Engineer: The target is the bacterial chemotaxis protein CheW, with this sequence: MTVDTITQTAHYLTFKIDEEYFTVNVHSVREILEYSKITKMPDAPPFMRGIINVRGSVIPVIDLRLKFGMEETIPKSSTRIIVMEIAREGKTLVIGSLADSVKEVIEIAPEQIEPPPEMGTRWKKDYILGVGKYQDEFIMLLDIKKLFSIDELTRINQPCTDEDDS

The starting minibinder is: EFVIQLSKEEREEVIKEIEEYVKTNPDVSRVSILRADDYFAVIFYERIDGKLYRVLIFLKLETGKLFGMAEEVPENQ

The two are predicted to dock like this:
């Protein structure tokens, strides 16, 4: 048993969105919560379902199904909110993400990671680090710090802006 | 970070030990325990020698694979 395992590979929390497996680095995970009623926010970005209260802290909840162009998550007993820290430009943002289910923590070595398939163009974004294999299933490795643009992060904290970008 | 393989008997015992540890340890705070059909997950914060750590423990109940990590975090987390 190695208590202070040197990470030559990395560990990832695995979860499902629809029929697809996704992962995020475990060091980004702050909490894993059962689904609870989300308070909707007017003028929020389309992918934001609203906010929840966690021990007095207000946390925005993002629906990755909406971010990926799918229909919104319909909660069920397996639905989880994965609370993550997103580091971008020297700041840390805490965001909850809806997942259809949480599966396990797995180890992924660099040699197990390949570029995303060219035929899956909606997954060929800069926030997809690559595609791995685990137990004969394909899994998508997310870079959560690239998942939202600077403009999107601003809208999460300030849903309405008059600034014209074009 | 560590990974430990638990027998079926060890899984229930370890769950109880973790729950008792976080319940009774005064240096532990912000405890989150999640029991699902196929996993047991715990996240908590613990103060050790003046430093604050975030601890994540994840047990896949079907296989007995126990993952654990502790990461030092800033005081205002």

All structures and binding effects here are computed, not measured.

In the first round, E71R replaces a binder glutamate that rests against target H27 and hydrogen-bonds to it. How do you rate it for binding?

Analyst: Most likely neutral. The arginine bonds to the backbone of H27 and forms a salt bridge with target E85, apparently trading one set of polar contacts for another of similar value. The starting design remains the template, the best so far.

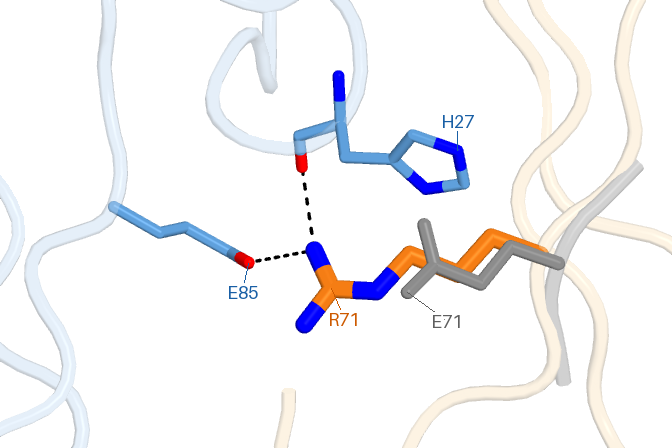
E71R beside target H27 and E85, with the old side chain gray, the new one orange and target residues blue. Throughout, dashed lines are the polar contacts of just the one model drawn; a bond that most other predictions lack is treated as absent in the text.

Engineer: Now take E1Y with K65L. Binder E1 hydrogen-bonds to target H11 and H27, and binder K65 to the backbone of target V105. Is this variant worse than the template?

Analyst: Yes, it is predicted to be worse, so neither is kept. Y1 lies against H11 without those bonds, and L65 has no lasting contact, though binder K60 gains one with target E104. The lost hydrogen bonds may matter, but neither substitution can be blamed individually.

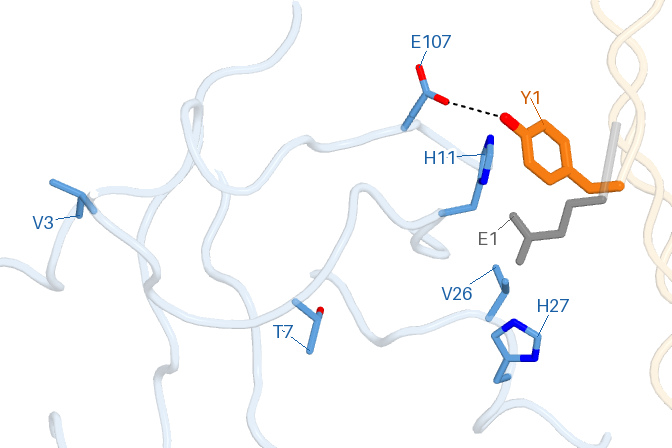
E1Y with target V3, T7, H11, V26, H27 and E107.

Engineer: Binder L34, on the second strand, sits against target I32 and E34. Would L34H strengthen binding?

Analyst: No, it is expected to weaken it, and leucine stays. Histidine keeps both neighbors and adds target L33, but a polar ring is probably a poorer partner for the hydrocarbon side chain of I32.

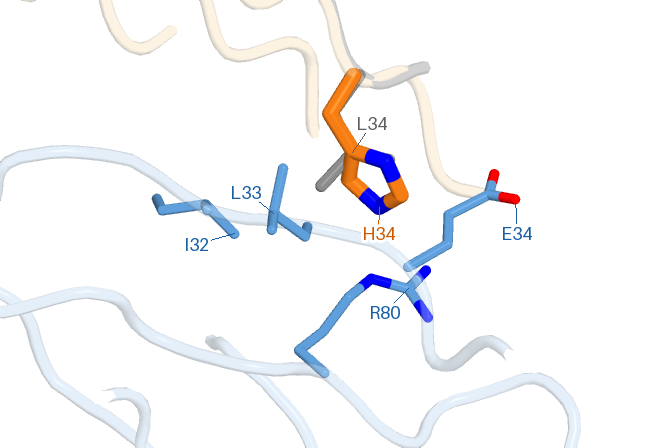
L34H with target I32, L33, E34 and R80.

Engineer: On the third strand, binder I43 leans on target R30 and E31. What is your verdict on I43F?

Analyst: Probably beneficial, and it enters the template. Phenylalanine keeps those contacts and reaches target I32, while binder S32 gains a hydrogen bond to E31. The two surfaces may settle together better, though that need not be a matter of size.

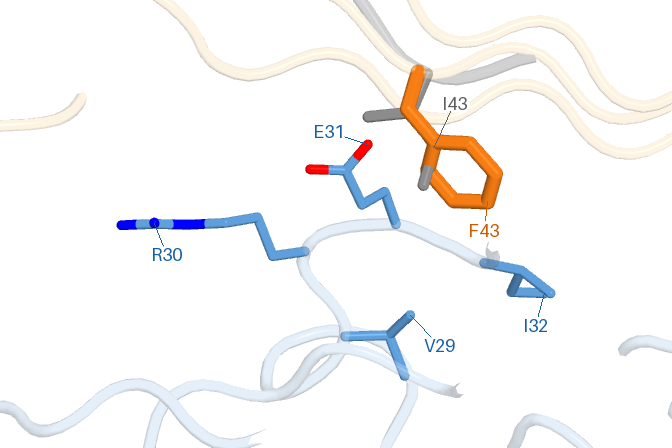
I43F with target V29, R30, E31 and I32.

Engineer: E1Q changes the terminal binder glutamate that bonds to target H11 and H27. Does it bind worse than the template?

Analyst: No, the prediction is better, so Q1 is carried forward alongside F43. Glutamine holds no stable contact with the target, so the contacts don't explain the gain. Removing the negative charge may help, and the original bonds appear dispensable.

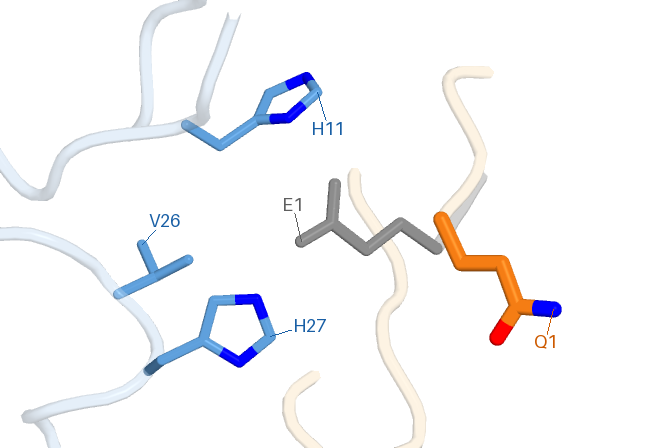
E1Q with target H11, V26 and H27.

Engineer: Binder A36, in a loop, only grazes target R80. With A36I, would binding get stronger?

Analyst: No, modelled binding weakens, and we keep alanine. Isoleucine still only brushes R80, while binder F43 picks up target V29. That doesn't account for the decline, although a branched side chain might suit the loop poorly.

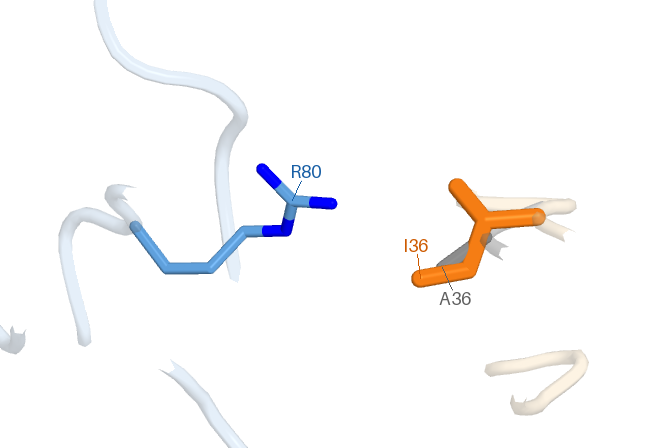
A36I with target R80.

Engineer: Binder F58, on the fourth strand, nestles against target L13, V102, K103, E104 and V105. How would you judge F58H?

Analyst: Very harmful, most likely, so it is dropped. Histidine touches E104 and V105 and bonds to the V105 backbone, but lets go of L13, V102 and K103. Binder K60 also loses its bond to the K103 backbone, and binder R30 comes near the like-charged target R55. I infer that this hydrophobic patch needs a nonpolar ring more than an extra hydrogen bond.

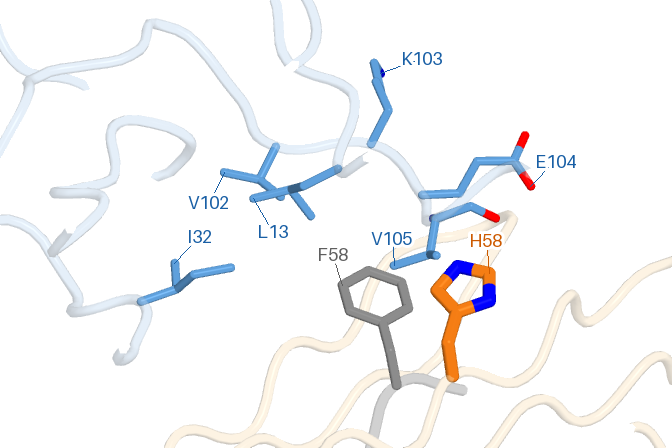
F58H with target L13, I32, V102, K103, E104 and V105.

Engineer: E71S shortens the binder residue that touches and bonds to target H27. Is it a weaker binder than the template?

Analyst: No, they are predicted to be comparable, and the template is unchanged. Serine hardly reaches H27. Binder F58 also loses target L13, and binder K65 loses a salt bridge to target E104. The glutamate's hold on H27 seems to contribute little.

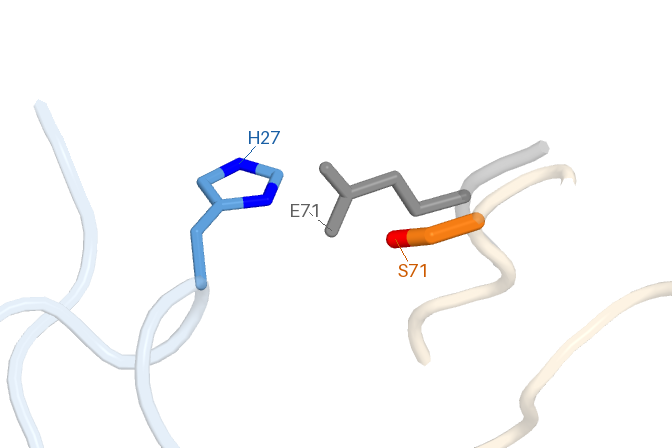
E71S with target H27.

Engineer: Binder K60 hydrogen-bonds to the backbone of target K103. Would K60H tighten binding?

Analyst: No, predicted binding stays about the same, and lysine remains. Histidine gives up that bond and rests against target E104. Either the new contact compensates or the bond is worth little.

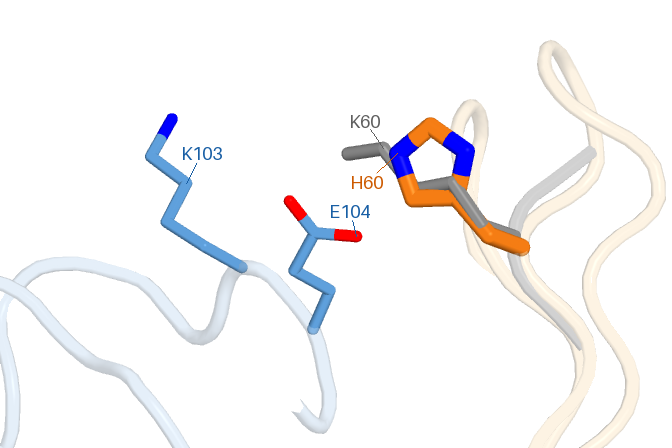
K60H with target K103 and E104.

Engineer: E71L puts a hydrophobic side chain where the binder's glutamate bonds to target H27. How do you rate that?

Analyst: Neutral, most likely, so it isn't adopted. Leucine lies against H27, and binder R54 gains a bond to the backbone of target V29. With acidic, basic, small polar and hydrophobic residues faring alike, position 71 looks permissive.

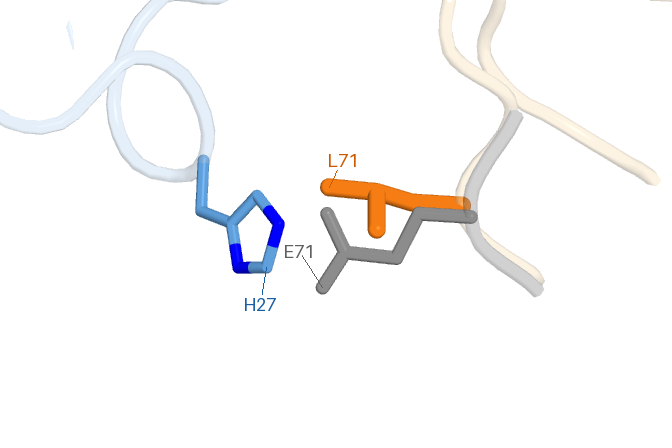
E71L with target H27.

Engineer: Binder F43 covers target R30, E31 and I32. Is F43L worse at binding than the template?

Analyst: Yes, far worse in the prediction, so F43 stays. Leucine retains E31 and I32 but loses target R30, while binder R30 and V31 gain backbone hydrogen bonds with target R55. These changes don't readily explain so large a drop. Leucine favors strands less than isoleucine or phenylalanine does, which might contribute.

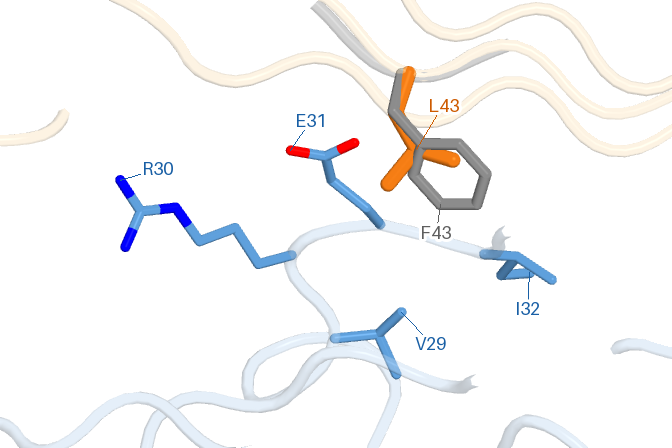
F43L with target V29, R30, E31 and I32.

Engineer: Binder R54 forms a salt bridge with target E85 and bonds to the backbone of target H27, while sitting near the like-charged target R30. Would R54A make binding stronger?

Analyst: No, it is computed to weaken binding, and arginine is retained. Alanine loses both interactions and only skims target R30. Binder L56 gains contact with target V29, but binder K65 loses its bridge to target E104. The arginine's polar contacts probably outweigh the nearby repulsion.

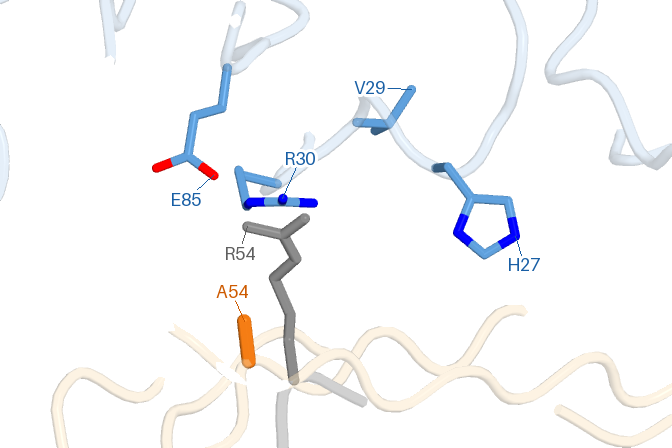
R54A with target H27, V29, R30 and E85.

Engineer: In this template, binder L56 on the fourth strand has no consistent contact with the target. What do you make of L56Y?

Analyst: It is probably harmful, and we leave it out. Tyrosine reaches target V26, V29 and V105, so the added contacts don't explain the result. It may crowd the site or bury its hydroxyl among valine side chains that cannot bond to it.

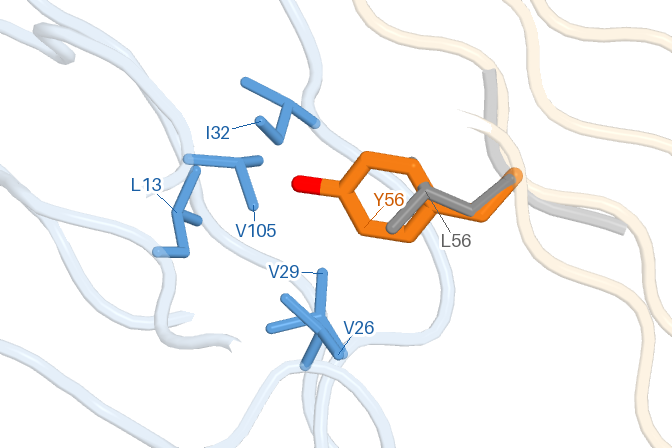
L56Y with target L13, V26, V29, I32 and V105.

Engineer: F58W enlarges the binder ring that meets target L13 and the stretch from V102 to V105. Does that variant fall behind the template?

Analyst: Yes, it is predicted to, though the penalty is smaller than with histidine, and F58 stays. Tryptophan adds target I32 but loses K103. Binder K60 loses its bond to the K103 backbone, and binder K65 its links to E104 and V105. The larger ring plausibly preserves hydrophobic contact while displacing its polar neighbors.

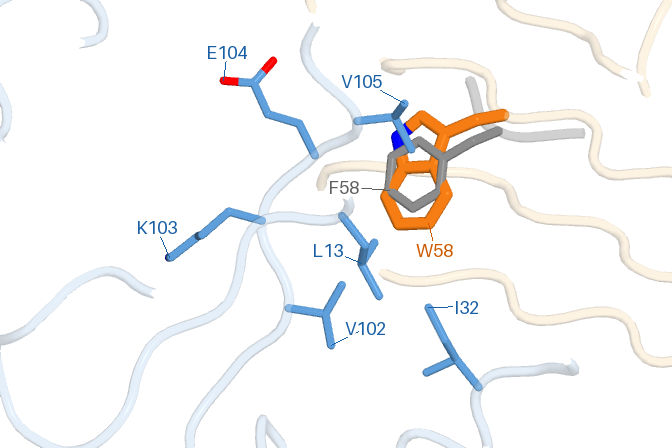
F58W with target L13, I32, V102, K103, E104 and V105.

Engineer: If the binder carried K60F, replacing the lysine that bonds to the backbone of target K103, would it bind more strongly?

Analyst: No, it is expected to bind far more weakly, so the template stands. Phenylalanine lies against target E104 and V105. Histidine also lacks the K103 bond and is tolerated, so that loss alone is unlikely to be the cause. A bulky, wholly nonpolar ring may be a poor neighbor for the charged E104.

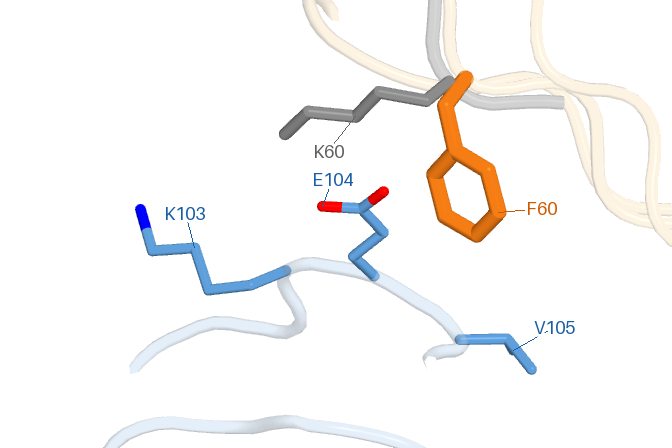
K60F with target K103, E104 and V105.

Engineer: This round pairs Q1S with F43T. Binder Q1 has no stable target contact, and binder F43 lies across target R30, E31 and I32. How do you rate the pair?

Analyst: Beneficial, most likely, and both join the template. S1 just brushes target H11, T43 touches only E31, and binder F58 now reaches I32. Threonine suits strands and may leave F58 room to settle, but the substitutions come together, so neither can take the credit.

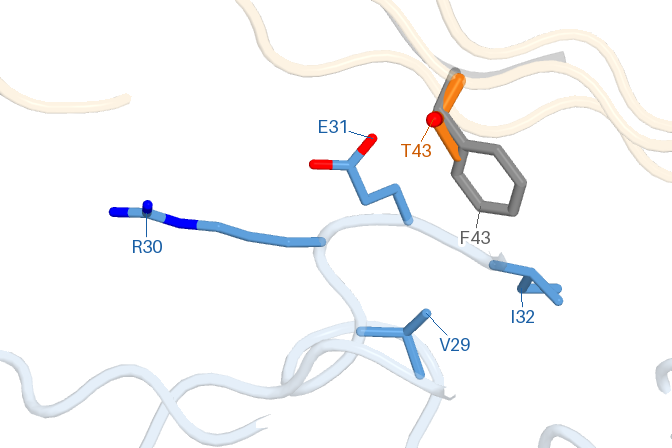
F43T with target V29, R30, E31 and I32.

Engineer: Which design is best overall?

Analyst: That latest template, which differs from the start by E1S and I43T. It is predicted to bind far better than the starting design, and its modelled interface is a confident one. Its sequence is: SFVIQLSKEEREEVIKEIEEYVKTNPDVSRVSILRADDYFAVTFYERIDGKLYRVLIFLKLETGKLFGMAEEVPENQ

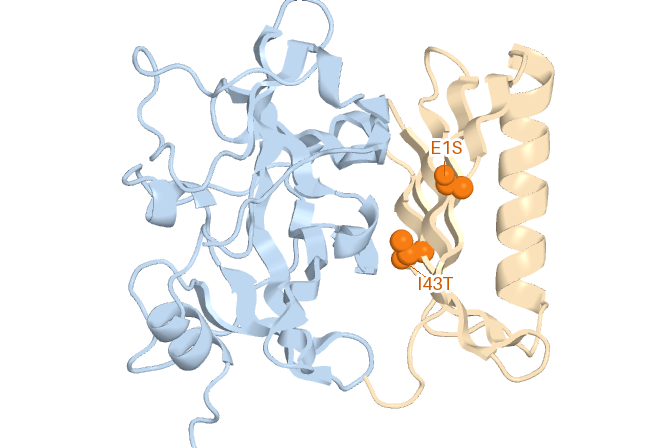
The whole final complex, with the target pale blue, the binder pale orange and the side chains that differ from the start as orange spheres.

Engineer: So what does this target want from a binder?

Analyst: The predictions favor phenylalanine at binder position 58, against target L13, I32 and V102 through V105. Both a smaller polar ring and a larger ring do worse. They also favor leucine over histidine at 34, beside target I32, and arginine at 54, pairing with target E85.

Binder F67 and M69 cover the region around target V26, Y39 bonds to target R80, and K65 bonds to the V105 backbone. None of these is varied alone, so their importance is only inferred from the structure.

Position 43, facing target E31, is sensitive but follows no simple size rule. Phenylalanine beats isoleucine, leucine does far worse than phenylalanine, and threonine, paired with S1, appears in the best design. Position 1 does well with a small or medium uncharged polar residue, position 60 accepts lysine or histidine, and position 71 tolerates everything tried.

The predictions argue against isoleucine at 36, tyrosine at 56 and especially phenylalanine at 60. On this surface, a larger side chain that touches more of the target does not reliably improve predicted binding.